The target is small nuclear ribonucleoprotein G.

Target sequence: MSKAHPPELKKFMDKKLSLKLNGGRHVQGILRGFDPFMNLVIDECVKMATSGQQNNIGMVVIRGNSIIMLEALERV

Starting nanobody, numbered sequentially along the chain: EVQLVESGGGVVQPGGSLRLSCAASGFTFSSYAMSWVRQAPGKGPEWVSSIFGEEGHTHYADSVKGRFTISRDNSKNTLYLQMNSLRPEDTALYYCAKIGFYDSLFERSSQGTLVTVSS

Structure prediction before any mutation:
């Protein structure tokens, strides 16, 4: 069975996103790519610790199955 | 040890074409998304294009869409960037990069290959 289509990610290309991940994790970064399974290439990715600390981890792939919520931080 | 070696750069006139190659070793190439990043003199790094490993989904910066094509040959552990209709503003040092997963190890830098577009 094919996966239901994710939200239309094209409109979020090159936009800064806030991502809520499983395990209470939170990151922000710029969308540079995606696949049909919502695996995302995130540039300038910053881990948002609950302590308020922010750690820049560069360009990473976020696994689609880890994403709980995705929100644009700028107009799409 | 992860190694990325770029080649194919050079001097070309506006409107010309070049194909960059990136030979990869030290990791399972087909498992990782890859990108091209460029840095023009006096400027910060600029993302150019990304490609996913197995299915090969691609994305491009607006500044290069329709002119540049990213591709990969997983059997040869090689990433490519076909650059057509080159403009002076494409002049930069071009790097390929392995894109790690959120919970994985850092990526390594490479020396890059210089592309100069001028009359």
């Amino acid at each position: 069975m094919s996966k239901a289509h994710p939200p239309e990610l094209k409109k979020f290309m090159d936009k800064k996103l806030s991502l809520k991940l499983n395990g209470g994790r939170h990151v922000q970064g710029i969308l540079r790519g995606f696949d049909p399974f919502m695996n995302l290439v995130i540039d300038e990715c910053v881990k948002m610790a609950t302590s308020g600390q922010q750690n820049n981890i560069g360009m990473v792939v976020i696994r689609g199955n880890s994403i709980i919520m995705l929100e644009a931080l700028e107009r799409v | 040890e992860v190694q990325l070696v770029e080649s194919g750069g050079g001097v070309v006139q506006p409107g010309g074409s070049l194909r960059l190659s990136c030979a990869a070793s030290g990791f399972t190439f087909s498992s990782y998304a890859m990108s091209w990043v460029r840095q023009a003199p006096g400027k910060g790094p600029e993302w150019v294009s990304s490609i996913f490993g197995e299915e090969g989904h691609t994305h491009y910066a607006d500044s290069v869409k329709g002119r540049f094509t990213i591709s990969r040959d997983n059997s040869k552990n090689t990433l490519y960037l076909q650059m057509n209709s080159l403009r002076p503003e494409d002049t930069a040092l071009y790097y390929c990069a392995k894109i790690g997963f959120y919970d994985s190890l850092f990526e390594r830098s490479s020396q890059g290959t210089l592309v100069t577009v001028s009359s």

All structures and binding changes here are computed predictions, not measurements.

The first step makes I99D in CDR3 of the starting nanobody, the initial reference, and the predicted effect is unfavorable for binding. Ile99 rests against the target's Val41, Met59, Val60 and Val61, whereas the aspartate variant cannot be placed reliably. A charge among these hydrophobic residues probably loses its water with no partner to compensate.

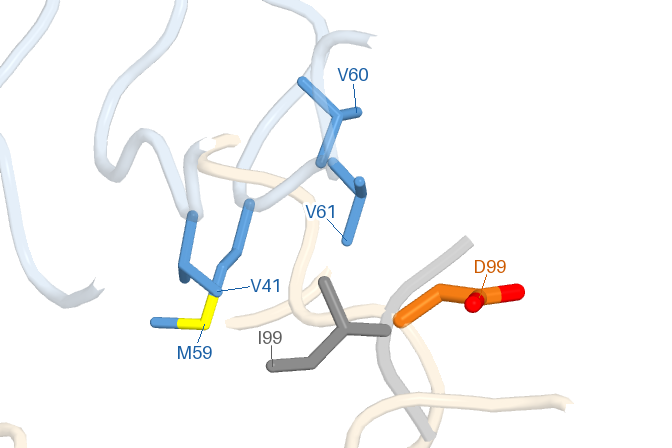
I99D laid onto the reference pose, with the old side chain gray, the new one orange and target Val41, Met59, Val60 and Val61 blue. These views use one predicted model apiece and draw its polar contacts as dashes; the text counts only contacts that most of the models share.

The next step pairs S50R, at the edge of CDR2, with F101L in CDR3, and the modelled interface is worse than the reference's. Ser50 grazes target Arg32 and Val41, and Phe101 lies against target Val61 and Arg63. The variant has no dependable pose. Arginine might repel the target's Arg32, but either replacement could be responsible.

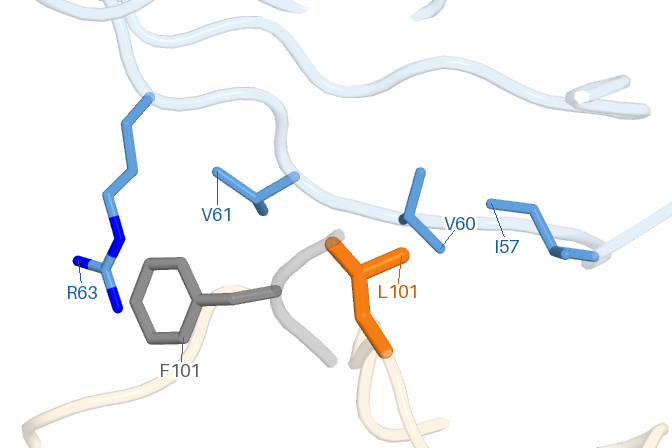
F101L overlaid on the reference pose near target Val60, Val61 and Arg63.

In the Y102L variant, predicted binding is stronger than in the reference. Leucine at this CDR3 position keeps tyrosine's contacts with target Arg25, Val27, Ile57 and Ile62 and its backbone hydrogen bond to Val61, giving up Lys47. The binder's Asp103 gains a salt bridge to target Arg25, perhaps because its smaller neighbor lets the loop settle differently. Y102L is carried forward.

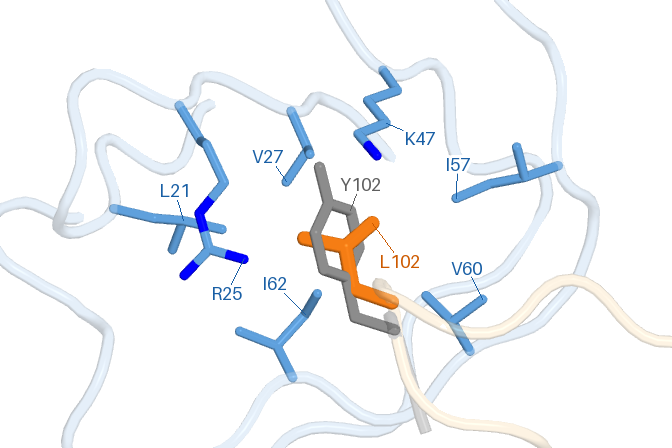
Y102L among target Arg25, Val27, Lys47, Ile57 and Ile62.

Combining H57F in CDR2 with I99N has a strongly unfavorable predicted effect. In the reference, His57 hydrogen-bonds to target His5 and also touches Asp35 and Pro36. Phenylalanine cannot form that bond, and asparagine brings a polar amide to Ile99's hydrophobic site. With no trustworthy pose and both changes made together, their costs cannot be separated.

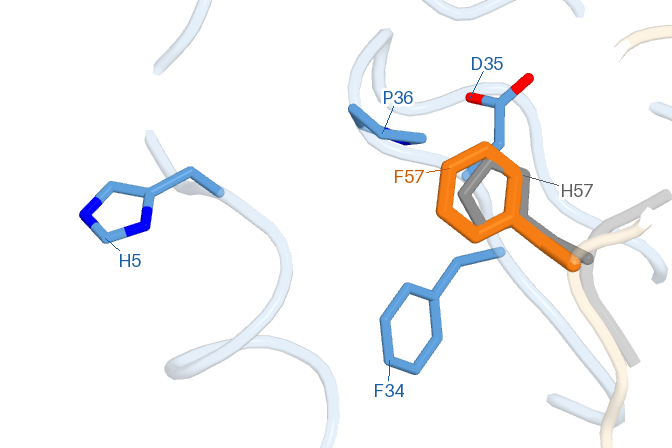
H57F beside target His5, Asp35 and Pro36.

With S50D and H57Y together, the computed interface is far better than the reference's. Asp50 sits against target Val41, which serine only brushed. Tyr57 keeps histidine's contacts with target Asp35 and Pro36 but loses His5. Closer packing may contribute, though the contacts do not explain so large a gain or assign it to either replacement. Both enter the reference.

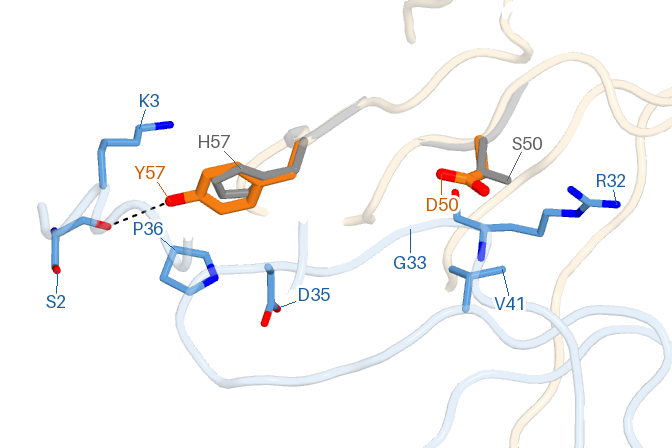
S50D and H57Y with target Arg32, Asp35, Pro36 and Val41.

When I99D is made in this new reference, binding is expected to be much weaker. Isoleucine still covers target Val41 and Met59 through Val61, and the variant has no well-defined placement. The changes around CDR2 apparently cannot offset a charge on this patch.

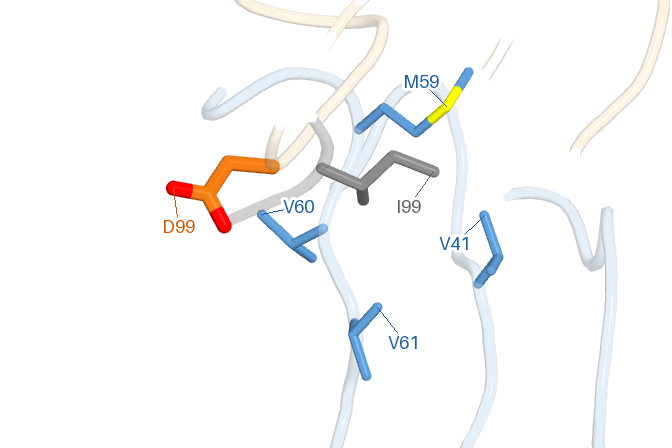
I99D superposed on the reference pose at target Val41, Met59, Val60 and Val61.

The F101T step has a favorable predicted effect on binding. Phenylalanine leans on target Val61 and Arg63, while threonine only skims Val60 and Val61. Reduced contact does not explain the improvement, although a small polar side chain may suit this part of the loop better than a bulky ring. Thr101 is kept.

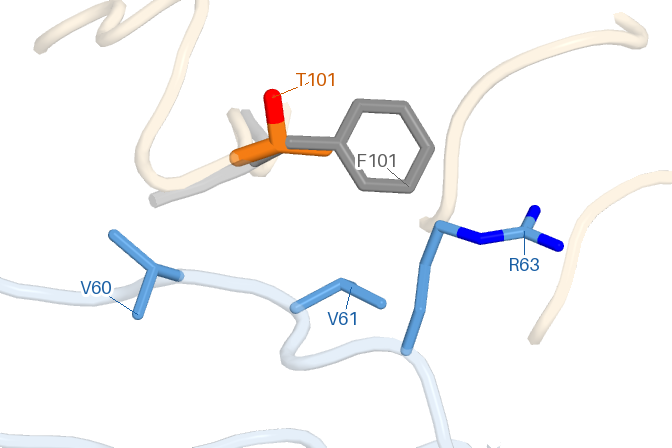
F101T next to target Val60, Val61 and Arg63.

For A33W in CDR1, the modelled interface is worse than that of the reference. Alanine scarcely reaches target Val61, whereas tryptophan contacts Phe34, Val41 and Val61. However, the binder's Asp50 loses target Val41, and its Phe52 loses target Gly33 and Phe34. The indole seems to gain its contacts by displacing useful neighbors.

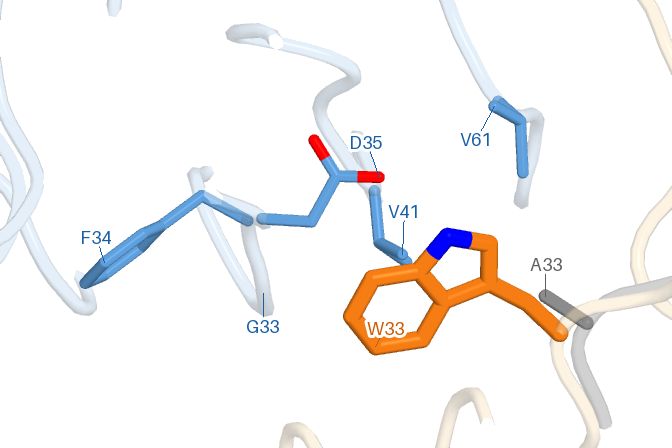
A33W with target Gly33, Phe34, Val41 and Val61.

In the F52A variant, the predicted hold on the target is far weaker than in the reference. Phe52, in CDR2, spreads across the target's strand residues Gly33, Phe34, Asn39 and Val41. With alanine, no convincing pose emerges, presumably because a methyl group cannot cover the surface that the ring does.

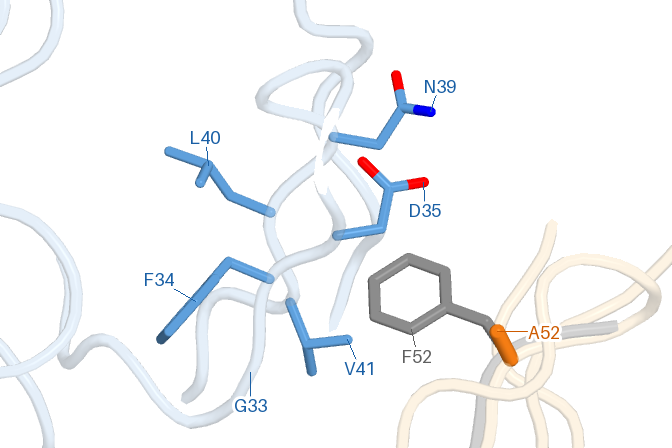
F52A laid onto the reference pose by target Gly33, Phe34, Asn39 and Val41.

Making I99V and T101V together is computed to be very unfavorable for binding. Val99 retains target Met59 and Val60 but loses Val41 and Val61. Val101 makes the same glancing contacts as threonine, and Leu102 picks up contact with target Arg25. The shorter reach at position 99 is a plausible cause, but this step does not isolate it.

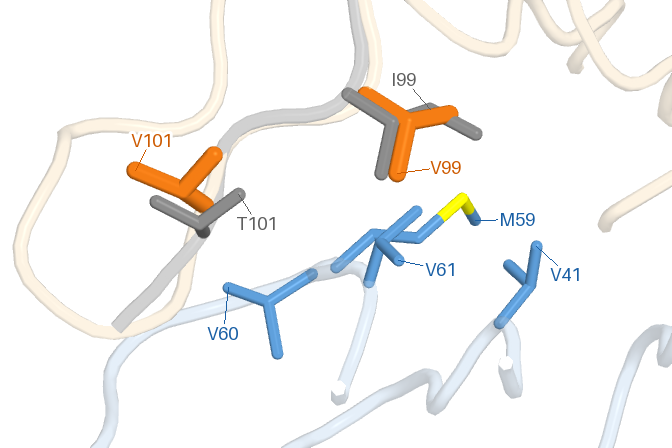
I99V and T101V beside target Val41, Met59, Val60 and Val61.

For D50S, which restores the starting residue, the predicted interface is worse than the reference's. Aspartate's packing against target Val41 gives way to faint contact with Arg32 and Val41. This isolates a contribution from Asp50 when Tyr57 is present. Attraction to the target's nearby Arg32 is conceivable, but no salt bridge is modelled.

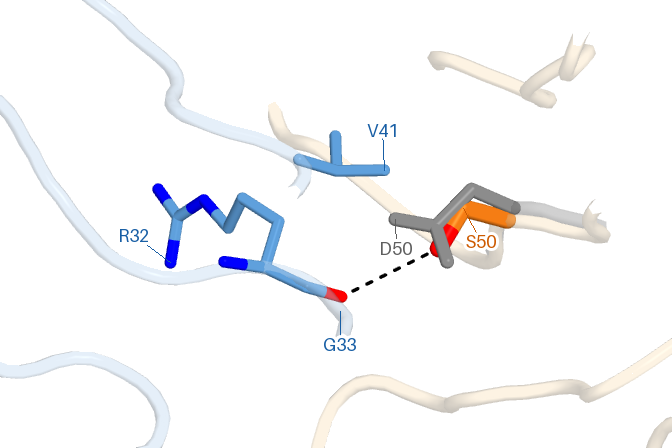
D50S near target Arg32, Gly33 and Val41.

In the Y57L variant, binding is predicted to be weaker than in the reference. Both side chains meet target Asp35 and Pro36, so the contact partners alone do not explain the loss. A flat aromatic ring may fit against proline better than branched leucine does.

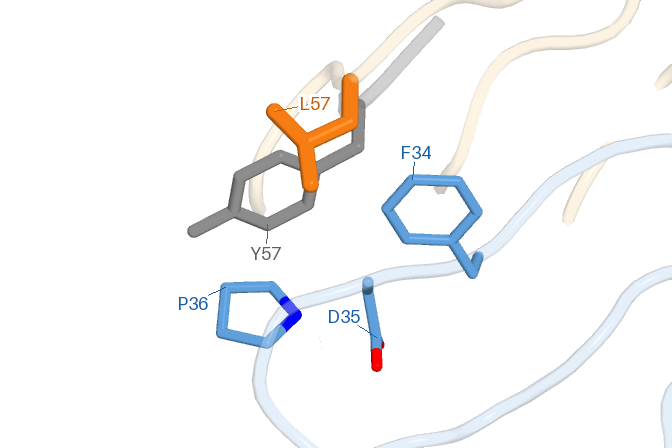
Y57L alongside target Phe34, Asp35 and Pro36.

The I99W replacement has a strongly unfavorable computed effect. Isoleucine fits against target Val41, Met59, Val60 and Val61, while the tryptophan variant cannot be positioned with confidence. Hydrophobic character alone appears insufficient here, and the indole is probably too large.

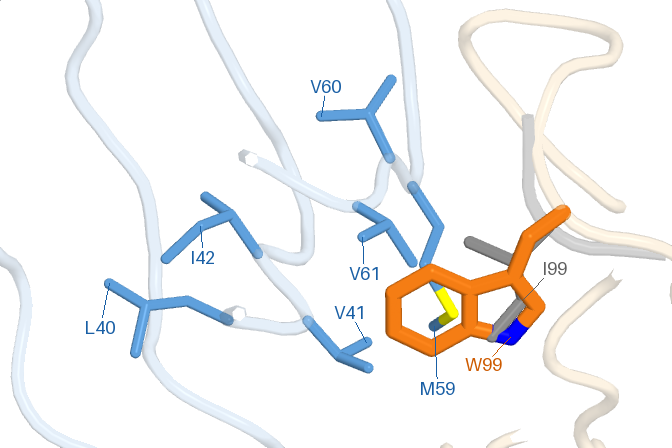
I99W overlaid on the reference pose among target Val41, Met59, Val60 and Val61.

With I99D, now alongside Thr101, the modelled interface is far worse than the reference's. Ile99 has the same hydrophobic partners as before, and aspartate again leaves the pose unresolved. The same direction in three backgrounds suggests that the site itself disfavors a carboxylate.

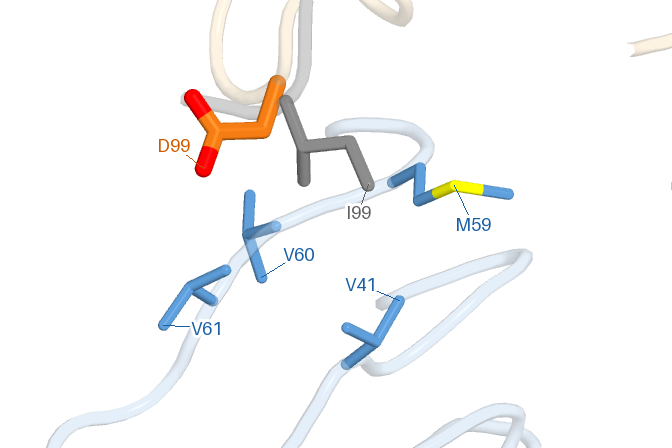
I99D placed on the reference pose beside target Val41, Met59, Val60 and Val61.

In the variant carrying H59G and G100N, expected binding is much weaker than in the reference. His59 contacts target Met13, Gly33 and Phe34 and hydrogen-bonds to the Phe34 backbone, while Gly100 pairs its backbone with target Val61. The variant gives no reliable pose. Losing the histidine ring, crowding position 100, or both could account for this.

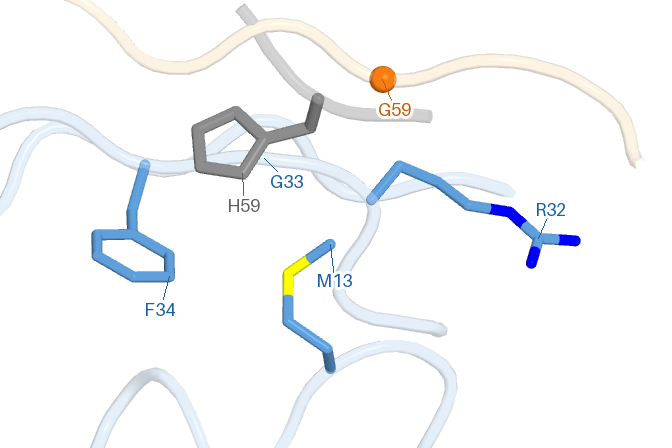
H59G with target Met13, Arg32, Gly33 and Phe34.

The G100L step is predicted to be very unfavorable for binding. Leucine preserves glycine's backbone hydrogen bond to target Val61, and Leu102 gains one to the same residue, so the contacts do not explain the result. Glycine may permit a CDR3 backbone shape that is strained with a side chain present.

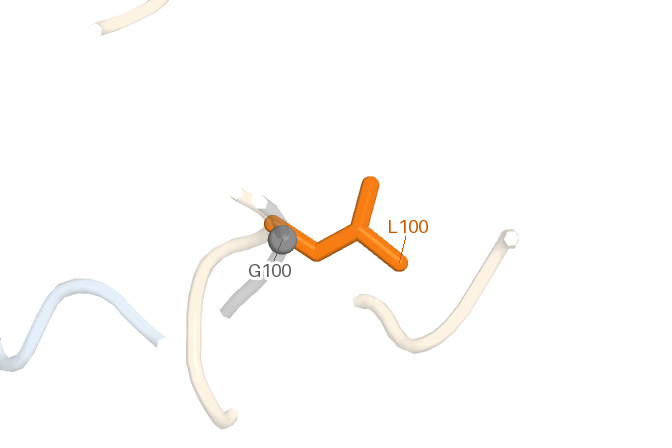
G100L in the binder, with no target residue close enough to be drawn.

The best design of the series carries S50D, H57Y, F101T and Y102L. Its interface is modelled with confidence, and its predicted binding is far better than that of the start.

Final sequence: EVQLVESGGGVVQPGGSLRLSCAASGFTFSSYAMSWVRQAPGKGPEWVSDIFGEEGYTHYADSVKGRFTISRDNSKNTLYLQMNSLRPEDTALYYCAKIGTLDSLFERSSQGTLVTVSS

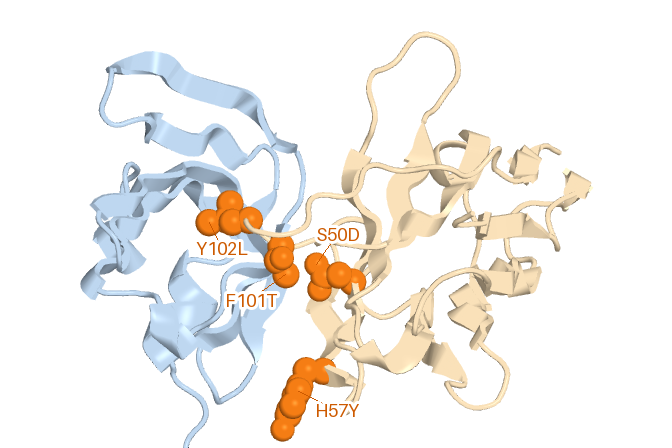
The final complex, with the target pale blue, the binder pale orange and side chains that differ from the start as orange spheres.

The predictions favor a binder with closely fitted hydrophobic side chains on the target's strands: Ile99 on target Val41 and Met59 through Val61, and the ring of Phe52 over target Gly33, Phe34, Asn39 and Val41. In CDR3 they favor Gly100, backbone-bonded to target Val61, threonine over phenylalanine at 101, and leucine over tyrosine at 102, against target Val27 and Ile62, with Asp103 bridging to target Arg25. Around CDR2 they prefer Asp50 against target Val41 and Tyr57 against target Asp35 and Pro36. The binder's His59 bonds to target Phe34 but is never varied alone, and the contacts of its Trp47 and Leu105 remain untested.

The predictions argue against aspartate or a bulky ring at binder position 99, and, less directly, against asparagine or valine there. They also disfavor trimming Phe52 to alanine, placing leucine at 57 or 100, and adding bulk at 33, where new contacts come at the expense of existing ones.